# A helical minibinder against a FeoA-like domain

We begin with a 78-residue minibinder that sat with its first and third helices against the strands of its target, a bacterial ferrous iron transporter FeoA-like domain-containing protein.

The target: MMPLSMANIGEKVVIKRINGRDEIKIHLAELGFIPDSEVMIVNKVGKNFILQVKESRIAIDNSMANRIMI

The starting binder: MEQEKKDAEKVSGLLMIELNKGLGELNGSDEDLAIFERRMERLEERVKDEKISKKELERMKREFREAFRKELEEARAQ

Here is the predicted structure of the unmutated complex.
């Protein structure tokens, strides 16, 4: 199990777990970051990631990407 | 020192917010880029009092603009 930040660009991966127990975890779930969902890094902006989640493109920082375990 | 980190973190956070707004409203049209450029102009006005150099701000804006432009190109290809 590894953080999403270590995935390759263009690689479809499946979320296994979201670390955290606060508003951030709930916020991520509202954006579609939940266990068993597919996600893919489509681009990087500095230390930030642009992700494909379902039909949405969503930018998250490195801290949030590290909370998403694949 | 402490204020410099706070200003840089604030600017970075504002850029992330604007990027996410642009990505969420992305339609694959020429208007998408114009709207994003307008957001960048308003952001510069909002942060003109922050202790971030103009060079660093322009570098950050360019970085985010390039990322948005790539997403727009991908949206147009679909």
């Amino acid at each position: 199990m590894m953080p999403l930040s270590m995935a390759n660009i263009g690689e479809k991966v499946v979320i296994k777990r979201i670390n955290g127990r606060d508003e951030i975890k709930i916020h991520l779930a509202e954006l579609g970051f939940i266990p068993d969902s597919e996600v893919m890094i489509v681009n990087k902006v500095g230390k930030n990631f642009i992700l494909q989640v379902k039909e949405s493109r969503i930018a998250i920082d490195n801290s949030m990407a590290n909370r998403i375990m694949i | 020192m402490e204020q410099e980190k706070k200003d840089a973190e604030k600017v970075s956070g504002l850029l992330m917010i604007e990027l996410n707004k642009g990505l969420g409203e992305l339609n694959g049209s020429d208007e998408d880029l114009a709207i994003f450029e307008r957001r960048m102009e308003r952001l510069e006005e909002r942060v003109k009092d922050e202790k971030i150099s103009k060079k660093e701000l322009e570098r950050m804006k360019r970085e985010f603009r390039e990322a948005f432009r790539k997403e727009l190109e991908e949206a147009r290809a679909q």

Every structure and every change in binding here was computed, not measured.

On the binder's first helix, Met16 rested against target Asn48, Ala59 and Ile60, Leu19 against Ile50 and Ala59, and Leu23 against Arg57. Binder Asn20 touched target Ala59 and hydrogen-bonded to its backbone. On the third helix, Phe64 and Ala67 met target Val45. Binder Glu71 and Glu74 formed salt bridges with target Arg57, and Glu71 also leaned on Ile50.

Each round made one replacement in the best binder so far, which I will call the parent.

## Along the target's strands

The first round was Asn20Val, and due to this replacement the predicted interaction was severely undermined. The variant could not be placed reliably on the target. Valine has no amide with which to bond to the backbone of target Ala59, so losing that anchor was a likely cause. The parent stayed.

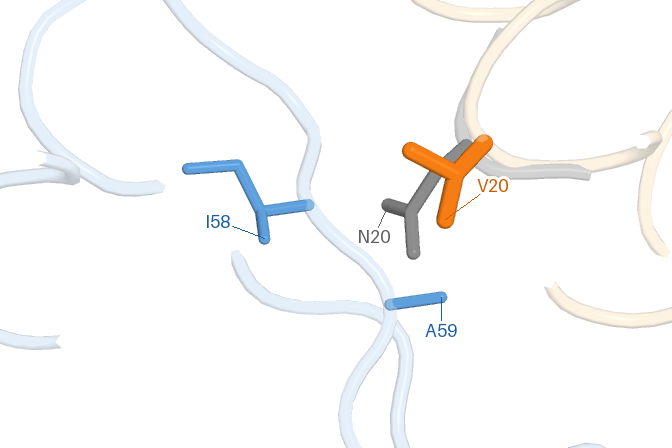
Asn20Val is laid onto the parent's pose beside target Ile58 and Ala59, with the old side chain gray, the new one orange and target residues blue. Dashes in these pictures mark polar contacts in a single prediction; the discussion ignores those that don't recur across predictions.

Versus the parent, Glu74Leu was predicted to bind worse, and it was dropped. The glutamate had paired with target Arg57, whereas leucine only grazed it. A hydrocarbon side chain presumably could not make up for the lost attraction between opposite charges.

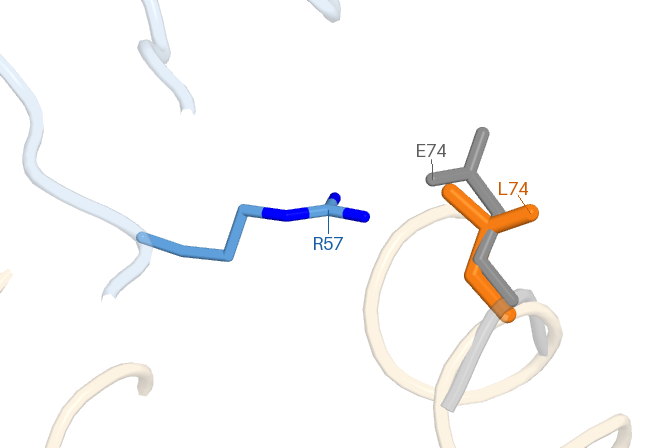
Glu74Leu is shown with target Arg57.

Following Phe64Met, the modelled complex showed impaired binding, so phenylalanine remained. Its ring had lain against target Val45, while methionine gave up that contact and merely brushed target Asn48. Both side chains are hydrophobic, but the flat, rigid ring seemed the better shape for covering the valine.

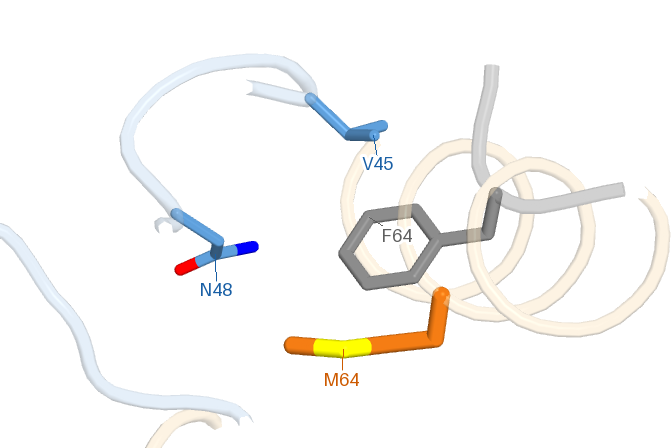
Phe64Met appears with target Val45 and Asn48.

Next door came Glu63Val, which greatly weakened the computed interaction and was set aside. The glutamate had made only glancing contact with target Val45 and Gly46, yet the variant had no dependable bound arrangement. Those contacts did not explain so large a loss, although valine's low preference for helices may have contributed.

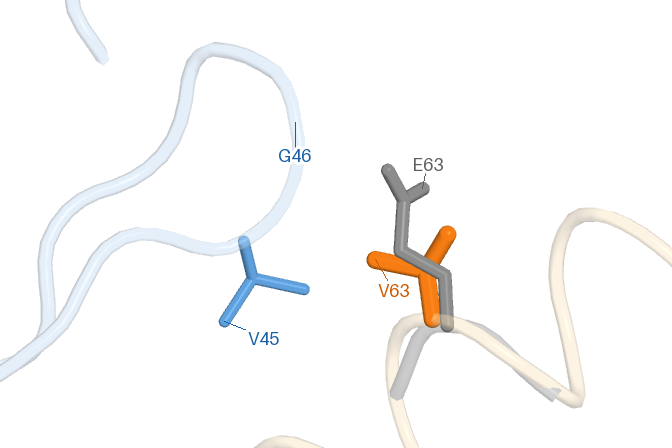
Glu63Val is laid onto the parent's pose near target Val45 and Gly46.

## The first helix and the binder's loops

Compared with the parent, Ser12Asn was expected to bind better. Serine had made no lasting contact, whereas asparagine hydrogen-bonded to target Asn48, and binder Met16 also picked up a contact with target Asp61. The longer side chain, whose amide can both donate and accept hydrogen bonds, probably spanned a gap that serine could not. This variant became the parent.

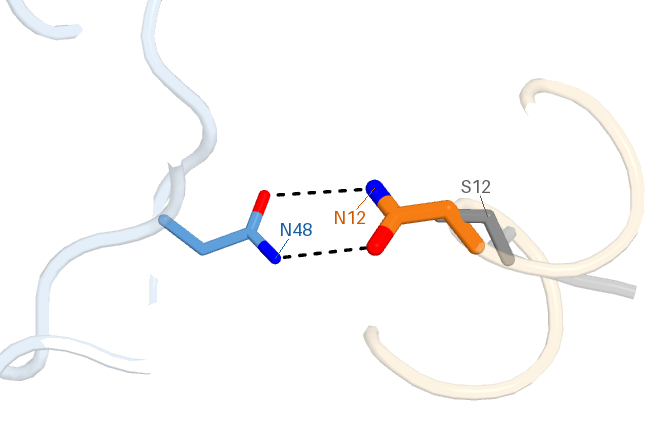
Ser12Asn is shown with target Asn48.

After Met16Ile, the complex showed improved predicted binding, and the replacement was carried forward alongside Asn12. Isoleucine kept the contacts with target Asn48, Ala59 and Ile60 but let go of Asp61. Touching more of the target, then, was not necessarily better. Perhaps the compact side chain filled the same space with less flexibility to lose on binding.

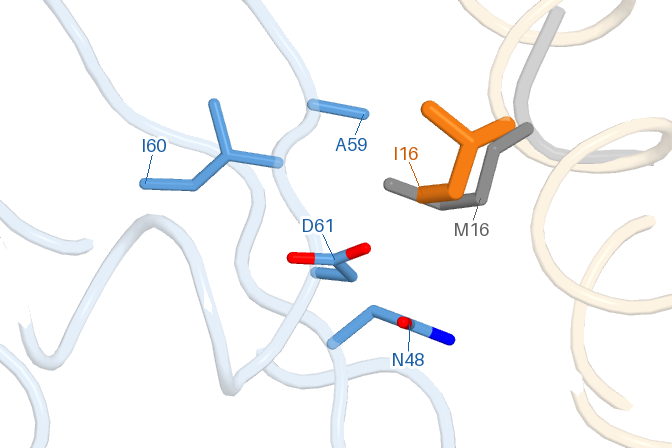
Met16Ile appears among target Asn48, Ala59, Ile60 and Asp61.

With Asp49Gly, the computed interaction was essentially undisturbed. This position lay in a binder loop, and neither residue engaged the target consistently, which may be why removing a charge mattered so little. The parent kept its aspartate.

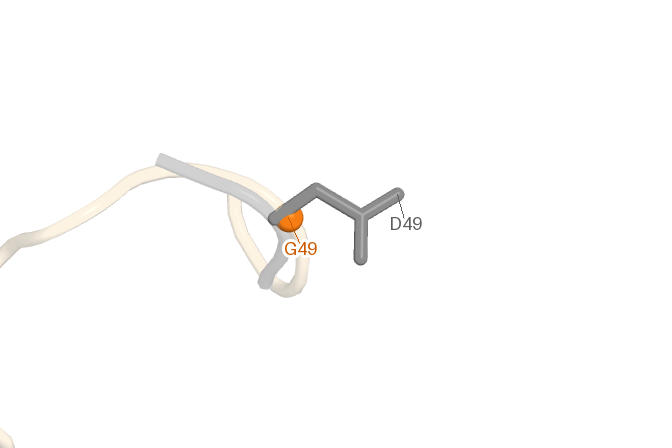
Asp49Gly is shown with no target residue near enough to draw.

Against the parent, Asn20Ile was predicted to bind far worse and was discarded. As with valine, no trustworthy placement emerged. Isoleucine offered more hydrophobic surface, but its side chain likewise could not bond to the backbone of target Ala59, again suggesting a need for a polar group.

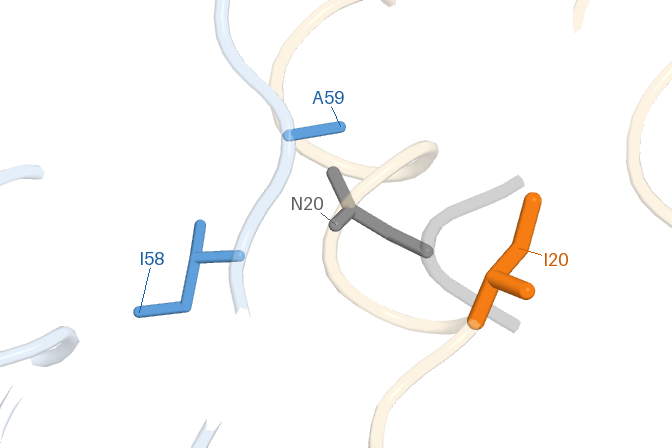
Asn20Ile is shown with target Ile58 and Ala59.

Following Asn20Gln, modelled binding was impaired, though less severely than with valine or isoleucine. Glutamine preserved the hydrogen bond to the backbone of target Ala59, but its packing shifted from Ala59 to Ile58. Together, these variants suggested that the amide mattered a great deal and that its reach mattered too. Asn20 stayed.

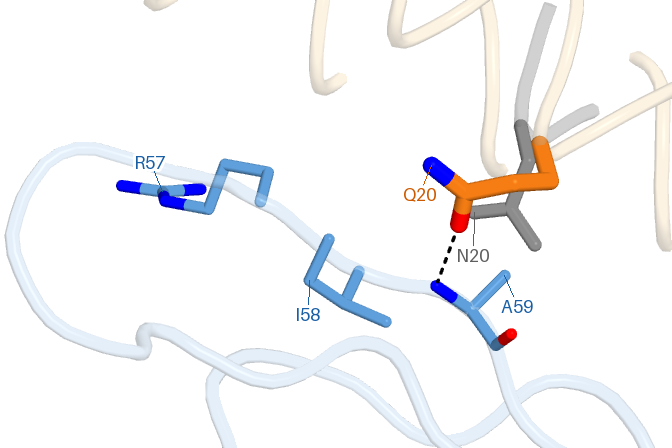
Asn20Gln appears beside target Arg57, Ile58 and Ala59.

Due to Met1Ser, the predicted interaction was reinforced. Neither residue at this end of the binder held any persistent contact with the target, so the contacts offered no explanation. Ser1 joined Asn12 and Ile16 in the parent.

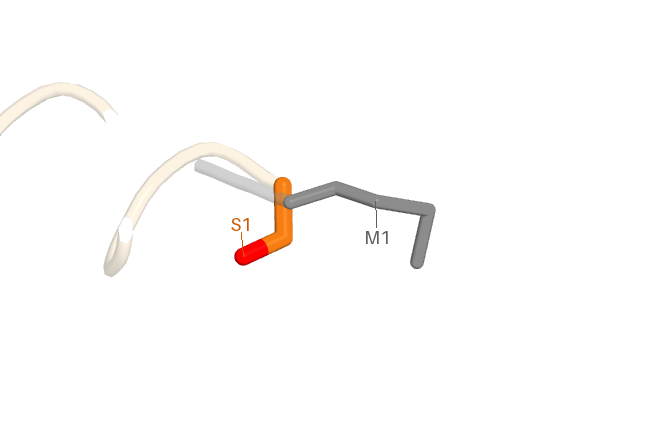
Met1Ser is shown with no target residue within drawing distance.

Versus that parent, Asn12His was computed to bind far worse, so asparagine was retained. Histidine still hydrogen-bonded to target Asn48 and added a contact with Asp61. Elsewhere, however, binder Leu19 came away from target Ile50, and binder Phe64 from target Val45. The bulkier ring may have shifted the binder, preserving a local bond at the expense of packing on both helices.

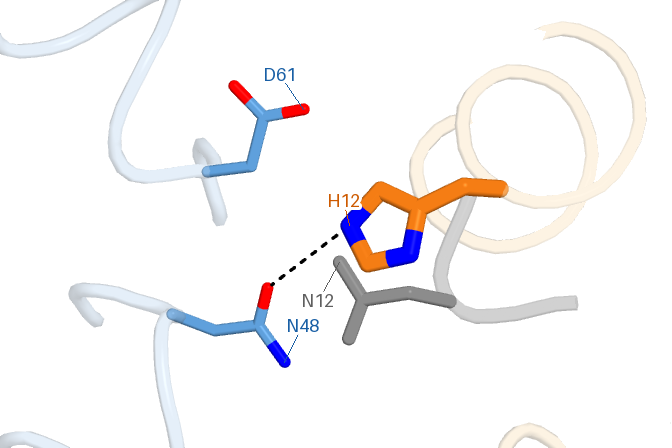
Asn12His is shown with target Asn48 and Asp61.

## The third helix and the margins of the interface

Following Ala67Asn, the complex showed greatly impaired predicted binding, and the parent stood. Asparagine kept alanine's contact with target Val45 and also reached Ile50, while binder Glu71 lost its own contact with that isoleucine. One reading is that a larger, polar group crowded a hydrophobic patch where a methyl group had fitted.

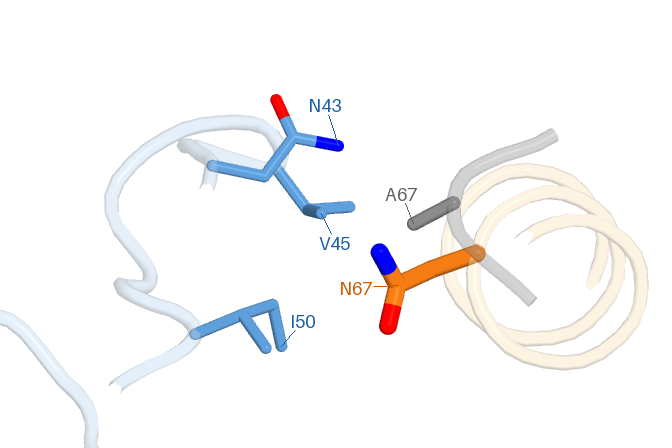
Ala67Asn appears with target Asn43, Val45 and Ile50.

Back on the first helix, Gly24Lys left the modelled interaction about as it was. Neither glycine nor lysine settled against the target, so the added bulk and charge probably lay in solvent. The replacement was not kept.

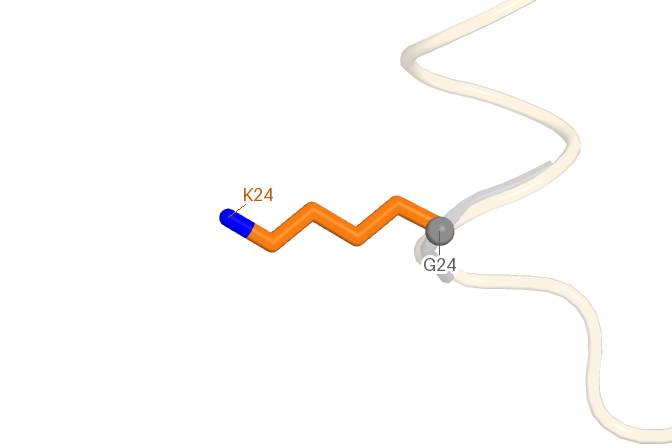
Gly24Lys is shown with no target residue close enough to include.

Relative to the parent, Phe64Tyr was expected to bind far worse and was rejected. Phenylalanine had covered target Val45, but with tyrosine the binder's position became uncertain. The added hydroxyl may have lacked either room or a polar partner. Taken with the methionine result, this pointed to a preference for a wholly nonpolar ring.

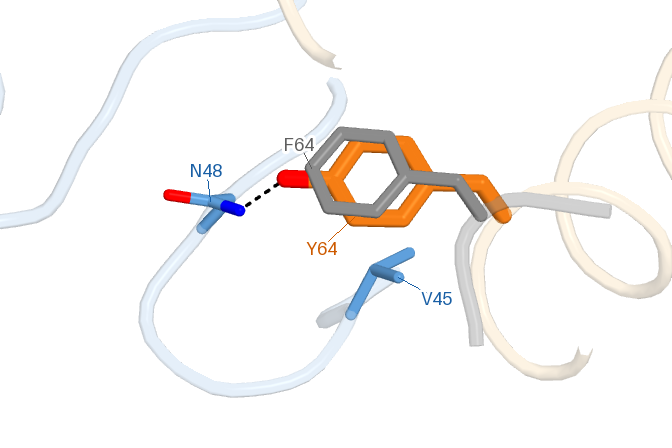
Phe64Tyr is shown with target Val45 and Asn48.

After Glu71Asp, computed binding fell sharply, so glutamate remained. Aspartate still formed the salt bridge with target Arg57 but, being one methylene shorter, no longer rested on Ile50. Charge alone was apparently not enough. Notice that the same contact had disappeared with Ala67Asn.

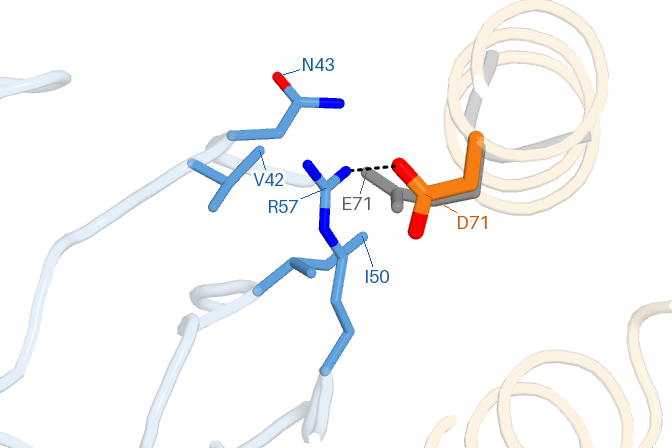
Glu71Asp appears with target Val42, Asn43, Ile50 and Arg57.

With Arg62Lys, the predicted interaction was largely undisturbed. The replacement conserved a positive charge on the third helix, and neither side chain made sustained contact with the target. The parent was left as it was.

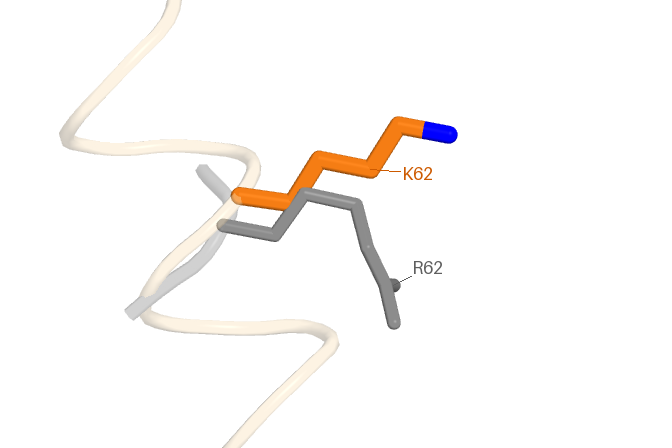
Arg62Lys is shown with no target residue near enough to appear.

## The interface as a whole

The best design in this series was Met1Ser/Ser12Asn/Met16Ile. It was predicted to bind far better than the start, and its interface was modelled with confidence.

Its sequence: SEQEKKDAEKVNGLLIIELNKGLGELNGSDEDLAIFERRMERLEERVKDEKISKKELERMKREFREAFRKELEEARAQ

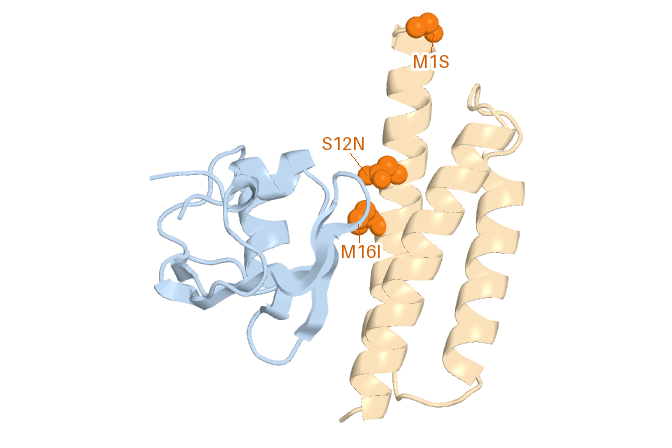
The whole final complex is shown with the target pale blue, the binder pale orange and the side chains of Met1Ser/Ser12Asn/Met16Ile as orange spheres.

So what did this target want? On the binder's first helix, the predictions favored short amides: Asn12 for target Asn48, and Asn20 for the backbone of target Ala59. Between them they preferred a compact hydrophobic residue, Ile16, near Leu19, which met target Ile50 and Ala59 but was never varied.

On the third helix, they favored a nonpolar ring at 64 and a small side chain at 67, both against target Val45. They also favored glutamates at 71 and 74 for target Arg57, with Glu71 long enough to lie on Ile50. Binder Ser1 and Glu63 were preferred for reasons the contacts left open, while the replacements at 24, 49 and 62 made little difference.

The predictions argued against trading the interface's amide at 20 or charge at 74 for hydrocarbon, and against bringing larger polar groups up to target Val45. They also cautioned against keeping a hydrogen bond or salt bridge with a side chain whose size disturbed the packing around it.